The target is the bacterial large ribosomal subunit protein uL22.

Target sequence: MEVSATAKYVRMSPQRGRAIARELPGLEINQAMATLAFMPNRAAAEIAKVVKSAAANAEHNYALDRDALRIQSVVVNDGPALRRFRAKSRGRVGMYVKRSGHITVTVEDGMT

Starting nanobody, numbered sequentially along the chain: EVQLVESGGGLVQAGGSLRLSCVASGITLSNRGLAWYRQPPGNERDWVATIQKDRTAYADSVKGRFTVSRDNAKNTLYLQMNSLEPEDTATYYCWDLKLRIWGQGTLVTVSS

This is the structural model for those sequences.
Amino acid sequence: MEVSATAKYVRMSPQRGRAIARELPGLEINQAMATLAFMPNRAAAEIAKVVKSAAANAEHNYALDRDALRIQSVVVNDGPALRRFRAKSRGRVGMYVKRSGHITVTVEDGMT
Amino acid sequence: EVQLVESGGGLVQAGGSLRLSCVASGITLSNRGLAWYRQPPGNERDWVATIQKDRTAYADSVKGRFTVSRDNAKNTLYLQMNSLEPEDTATYYCWDLKLRIWGQGTLVTVSS
Repeated sequence: MEVSATAKYVRMSPQRGRAIARELPGLEINQAMATLAFMPNRAAAEIAKVVKSAAANAEHNYALDRDALRIQSVVVNDGPALRRFRAKSRGRVGMYVKRSGHITVTVEDGMT
Repeated sequence: EVQLVESGGGLVQAGGSLRLSCVASGITLSNRGLAWYRQPPGNERDWVATIQKDRTAYADSVKGRFTVSRDNAKNTLYLQMNSLEPEDTATYYCWDLKLRIWGQGTLVTVSS
């Protein structure tokens, strides 16, 4: 059984998110949460929320044992870039690009 | 060593009922997370039902027809299957969520 959760339009660096995502497959949920908690960055915090949501989906919808779940995959895709304009010093206008990503976490119970 | 043994499969006509058993040795089933899976001929294994402590969940295709239960005194998990249909034909497996083991399965054949 595989159970997923997705967060779309997350304000974070997708590149940093993918670097973190590569470390998570095979971990139990508590191990994954502890690993992410040691990373003091926005991408780790956002991925942790999605891990928790995937585990909650498995527990609530399928009565699976959260303590027996493992991370099967974490996929971070690029979301739309948001363009913002701000006044800079001395009357200039600067354009800033705000990155976003889509995070999909899949957990599994080992039955494939 | 832990073993799960499924039994109670057989040939039954459509609309009939059957009760599958899963007997555990080497562990106590009380308060354990357990699931039933099935593998139709030539297909992958599909989730059927889960029992976790006092919670149960069922696949949409079996909801209202199948009931999972356990008898702690007999260390046995049951699957009561009512209103059987030809598409219920499969080998049924008992799965321990924590140990990630199953038995050899029991064949259920539903004829029309």

All structures and outcomes here are a model's predictions, plausible but unverified by experiment.

In the first trial the binder carries R55H and R100K, and is predicted to bind less well than its parent sequence, the starting design. In the parent, Arg55 in CDR2 hydrogen-bonds to the helical backbone at target Glu59 and His60. Arg100 in CDR3 bonds to the backbone of target Ala68 and forms a salt bridge with Glu108, despite the like charge of nearby Arg70. The variant has no reliable pose, and either mutation could be responsible.

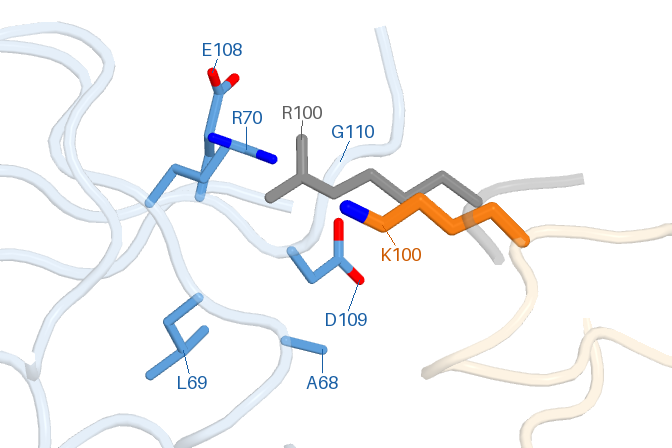
R100K near target Ala68, Arg70 and Glu108, with the old side chain gray, the new one orange and target residues blue. Dashes in these pictures mark polar contacts in a single prediction; some don't hold up in repeat predictions, and the text doesn't count them.

The L97I variant performs worse than the parent sequence in the prediction. Leu97 in CDR3 rests on the target loop at Leu64 and Asp65. Isoleucine is the same size but branches nearer the backbone, which may fit poorly; the model cannot place this variant confidently.

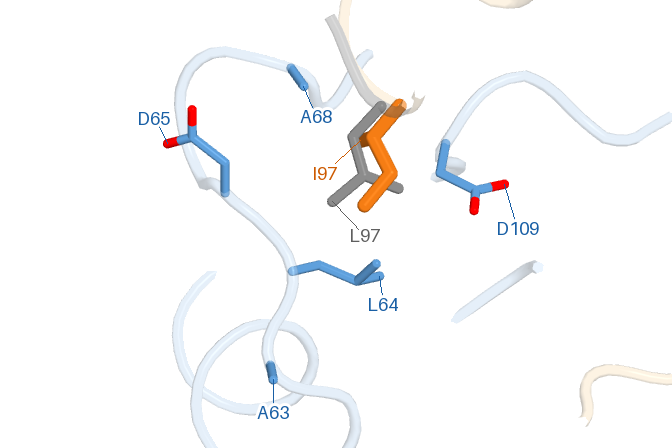
L97I near target Leu64 and Asp65.

With R55W and L97I together, predicted affinity decreases, and the pose is again uncertain. Tryptophan lacks arginine's flexible, charged tip, but L97I is unfavorable alone, so this trial says little about position 55.

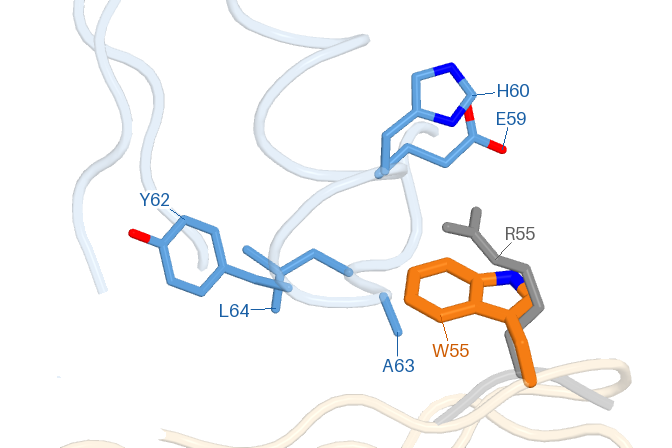
R55W laid onto the parent's pose, near target Glu59 and His60.

The model suggests that L97Q leaves affinity far higher than before. Gln97 keeps leucine's packing against target Leu64 and adds a hydrogen bond to the backbone of Asp65. Loops often expose backbone groups that an amide can pair with and a hydrocarbon cannot, which probably explains the gain. This variant becomes the parent sequence.

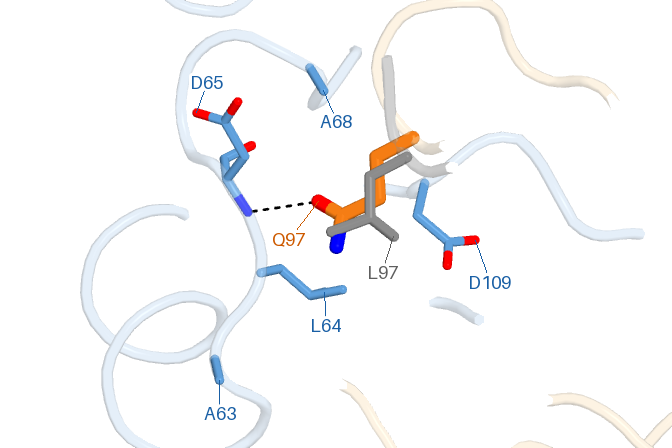
L97Q near target Ala63, Leu64 and Asp65.

Provided A57I is present, the binder's hold is expected to loosen. Ala57 in CDR2 sits against target Tyr62, and isoleucine reaches Asn61 and Ala63 as well. However, the binder's framework Tyr37 loses its hydrogen bond to the backbone of target Met1, so the added bulk may shift the binder.

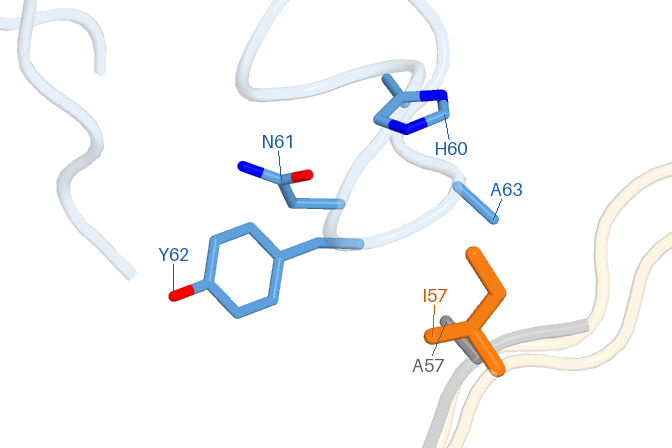
A57I near target Asn61, Tyr62 and Ala63.

In silico, R55Y should lower affinity sharply. In the current parent, Arg55 only grazes target Glu59 and Ala63, yet tyrosine here leaves no dependable pose. Such light contacts do not explain so large a loss.

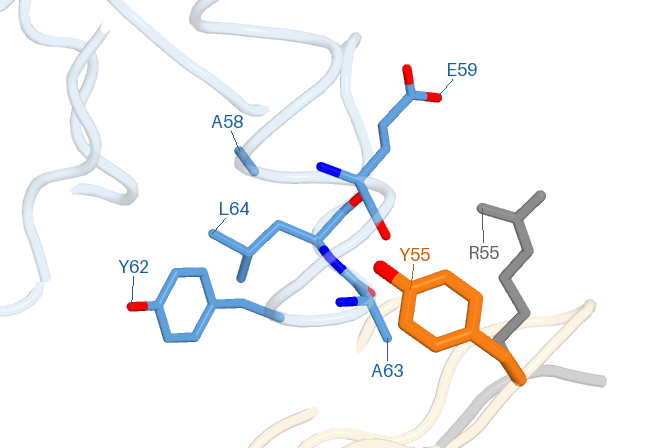
R55Y laid onto the parent's pose, near target Glu59 and Ala63.

The binder carrying T50G roughly matches the parent sequence in predicted binding. Thr50 in CDR2 hydrogen-bonds to the backbone of target Tyr62 and packs against Ala63, whereas glycine hardly reaches either. A new bond from binder Trp95 to target Asp109 may compensate. The parent keeps threonine.

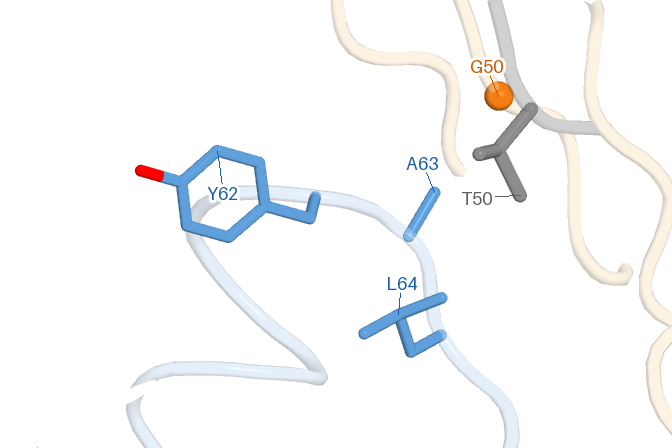
T50G near target Tyr62 and Ala63.

Against the target, the variant with T56V and A57F is predicted to perform far worse than the parent sequence, and its placement is uncertain. Thr56 in CDR2 only brushes target Ala63, while Ala57 lies directly on Tyr62. Crowding by phenylalanine would agree with the A57I result, although neither mutation is isolated here.

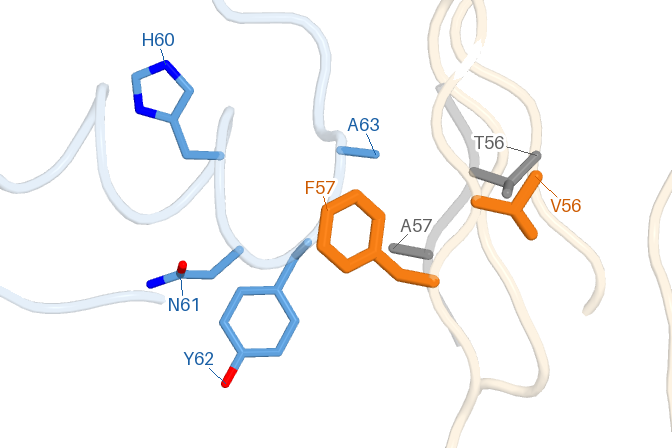
T56V and A57F near target Tyr62 and Ala63.

When T50R is combined with W95K, computed affinity falls steeply and no convincing pose emerges. The parent's Thr50 bonds to the backbone of target Tyr62, and Trp95 in CDR3 covers Gly110 and Met111 in the target's tail. Long, charged side chains may suit these snug sites poorly, but their effects cannot be separated.

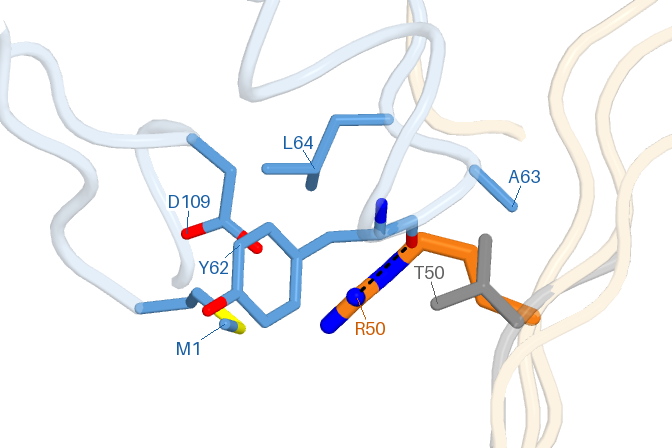
T50R near target Tyr62, Ala63 and Asp109.

The model suggests that T56F leaves affinity about where it was. Phenylalanine, like threonine, makes only glancing contact with target Ala63, so position 56 appears peripheral. The mutation is not kept.

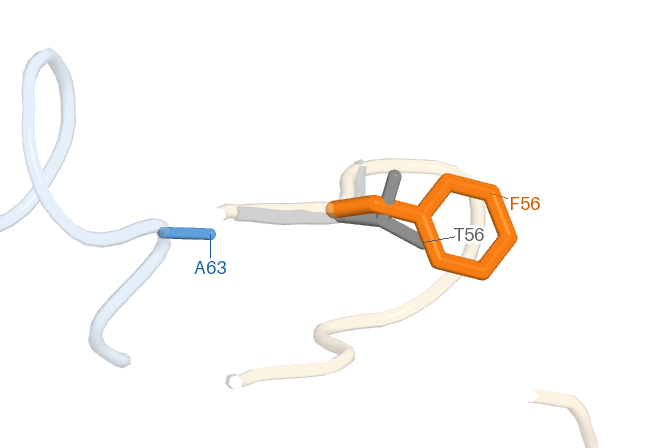
T56F beside target Ala63.

With Q97N, the binder's predicted hold loosens greatly, and no trustworthy pose remains. Asparagine offers the same amide on a chain one carbon shorter. It may be unable to reach the backbone of target Asp65 while packing on Leu64, as glutamine does.

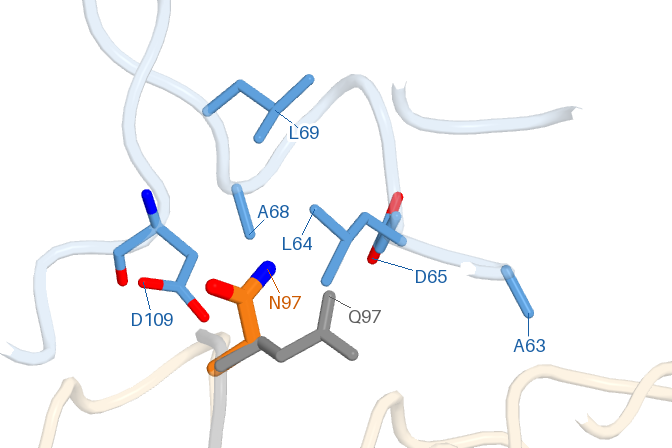
Q97N laid onto the parent's pose, near target Leu64 and Asp65.

In silico, Q52W should raise affinity. Gln52 in CDR2 packs against target Asp65, and tryptophan extends that contact to Leu64. Its broad ring probably buries more of the loop's nonpolar surface. Trp52 joins Gln97 in the parent sequence.

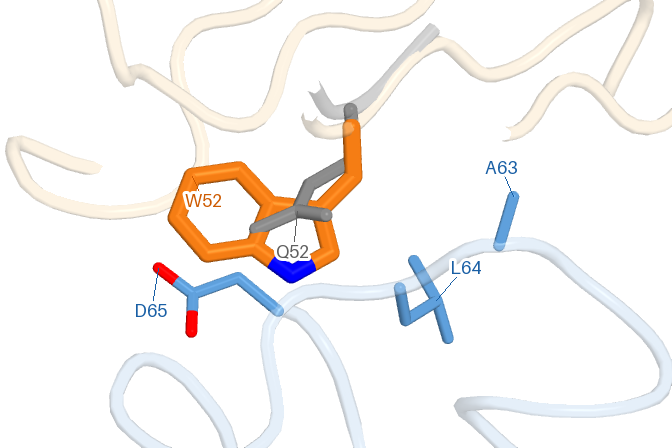
Q52W near target Leu64 and Asp65.

Carrying Q97F, the binder falls far short of the parent sequence in predicted binding and cannot be placed reliably. Phenylalanine is bulkier than glutamine and cannot hydrogen-bond to the backbone of target Asp65. Taken together, the variants at 97 suggest that both shape and polarity matter.

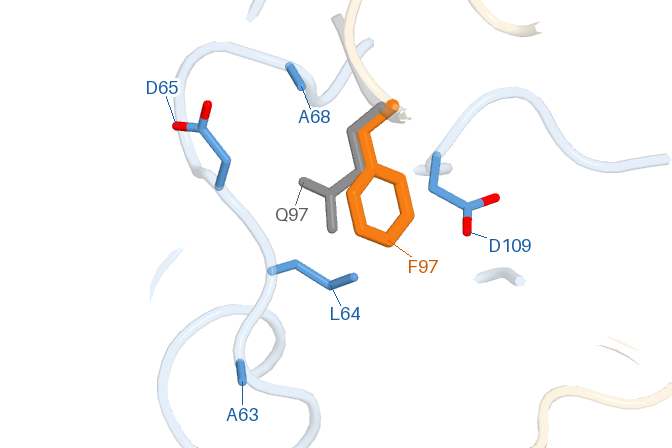
Q97F near target Leu64 and Asp65.

The variant with W52M and R100K performs on par with the parent sequence in the model, and is not adopted. Met52 retains packing on target Leu64 and Asp65 and adds Ala63. Lys100 bonds to the backbone of target Ala68 and Asp109, but gives up both the Glu108 salt bridge and the close approach to positively charged Arg70. Other contacts shift too, so gains and losses may cancel.

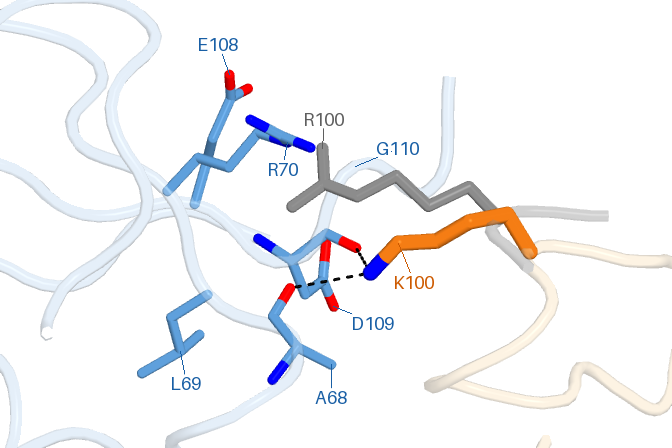
R100K near target Ala68, Arg70, Glu108 and Asp109.

With T50S and W95I, predicted affinity increases. Ser50 preserves the hydrogen bond to the backbone of target Tyr62 with less packing, and Ile95 stays on Met111 while leaving Gly110. The binder's Trp52 and Arg55 now pack on target Ala63, and Gln97 gains a bond to its backbone. The smaller side chains may let the binder settle against this loop, though neither can be credited alone. Both enter the parent sequence.

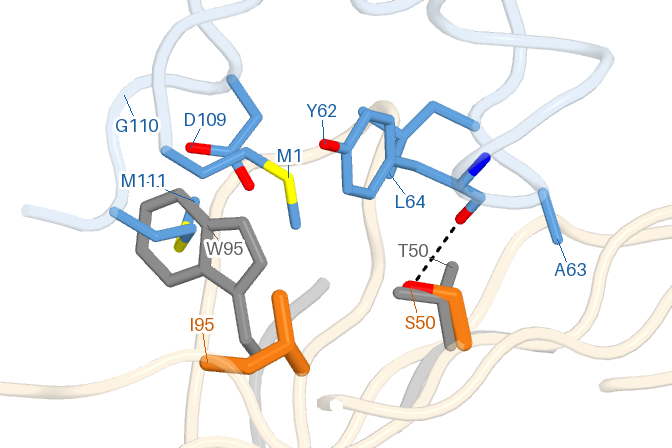
T50S and W95I near target Tyr62, Ala63, Gly110 and Met111.

The model suggests that R100L leaves affinity lower than before. Arg100 now bonds to the backbone of target Ala68, Glu108 and Asp109, besides forming the Glu108 salt bridge. Leucine merely packs on Gly110 and Met111, which apparently cannot replace that polar network.

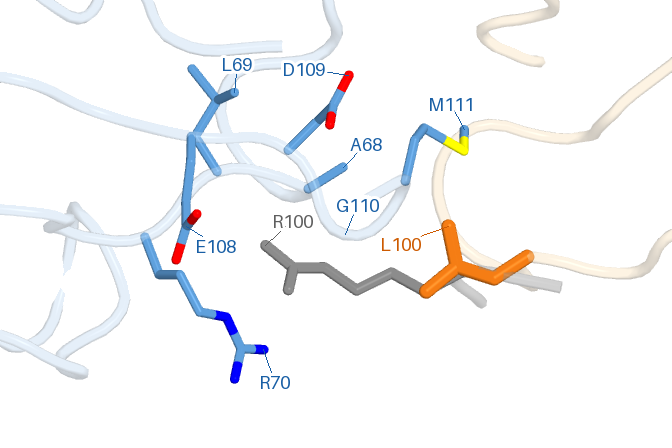
R100L near target Glu108, Gly110 and Met111.

Provided S50R and R55K are both present, the binder's hold is expected to weaken. Lys55 reproduces arginine's hydrogen bond to target His60, while Arg50 trades the Tyr62 backbone bond for a salt bridge with Asp109. In the binder's framework, Tyr37 loses its bonds to target Met1 and Asp109, and Trp47 leaves Tyr62. Arg50 is the likelier cause, though it is not tested alone: a new salt bridge can displace existing contacts.

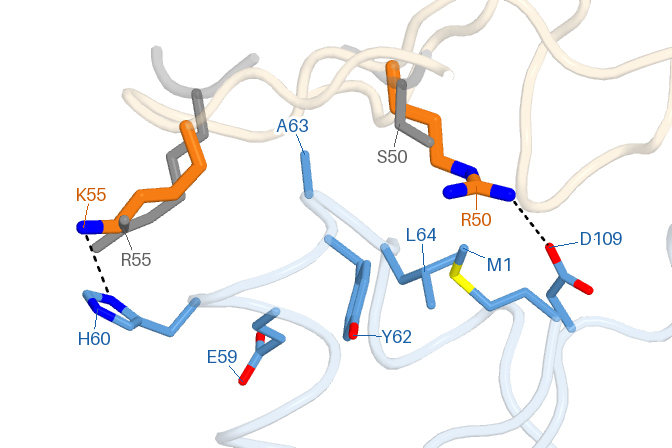
S50R and R55K near target Met1, His60, Tyr62 and Asp109.

In silico, R100S should lower affinity. Serine scarcely touches target Met111 and makes none of arginine's bonds to Ala68, Glu108 or Asp109. Polarity without reach seems insufficient here.

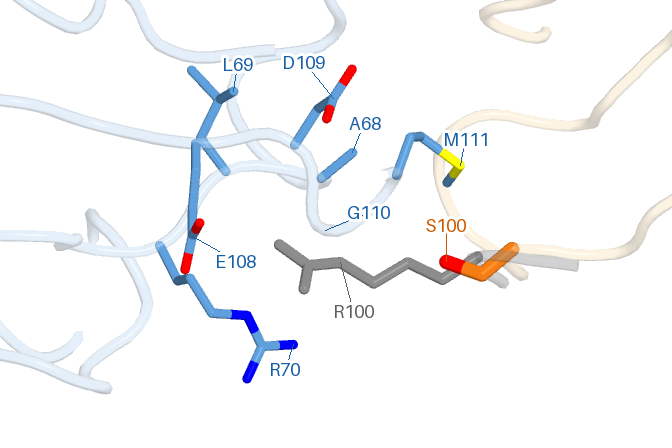
R100S near target Ala68, Glu108, Asp109 and Met111.

The binder carrying A57G about equals the parent sequence in predicted binding, and is not kept. Glycine only skims target Tyr62, where alanine packs. Binder Ser50 also loses its bond to the Tyr62 backbone, and Arg100 its salt bridge with target Glu108. The contacts do not explain why these losses are tolerated.

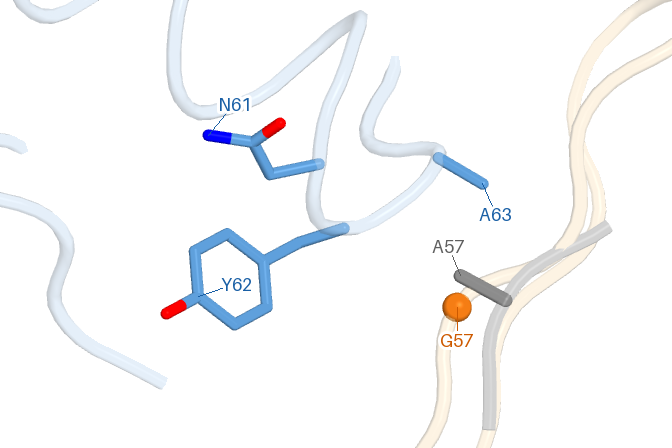
A57G near target Asn61, Tyr62 and Ala63.

The best design overall carries T50S, Q52W, W95I and L97Q. It is predicted to bind far better than the start, with a confidently modelled interface.

Final sequence: EVQLVESGGGLVQAGGSLRLSCVASGITLSNRGLAWYRQPPGNERDWVASIWKDRTAYADSVKGRFTVSRDNAKNTLYLQMNSLEPEDTATYYCIDQKLRIWGQGTLVTVSS

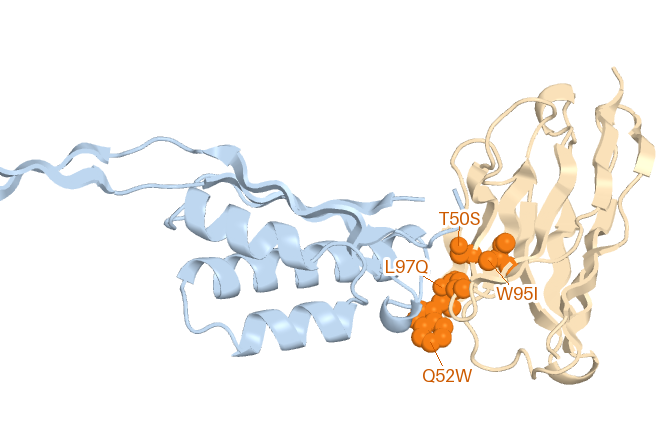
The final complex, with the target pale blue, the binder pale orange and the mutated side chains as orange spheres.

The predictions favor a binder that grips two parts of uL22: the helix end and loop from His60 to Ala68, and the patch formed by Met1 and Glu108 to Met111. At binder position 97 they favor glutamine, which reaches the loop's backbone while packing on Leu64. Position 52 suits a large nonpolar side chain, tryptophan or possibly methionine. Position 100 prefers a long, positive one that bonds to target backbone, with arginine the best supported. Serine at 50 and isoleucine at 95 are favored as a pair, and the framework's Tyr37, Trp47 and Trp102 complete the interface at target Met1, Tyr62, Asp109 and Met111.

The predictions also favor keeping Arg55 and a small residue at 57, while position 56 tolerates phenylalanine. They argue against isoleucine, asparagine or phenylalanine at 97, leucine or serine at 100, tyrosine at 55 and bulk at 57. Arginine at 50 is suspect too, although it appears only alongside other mutations.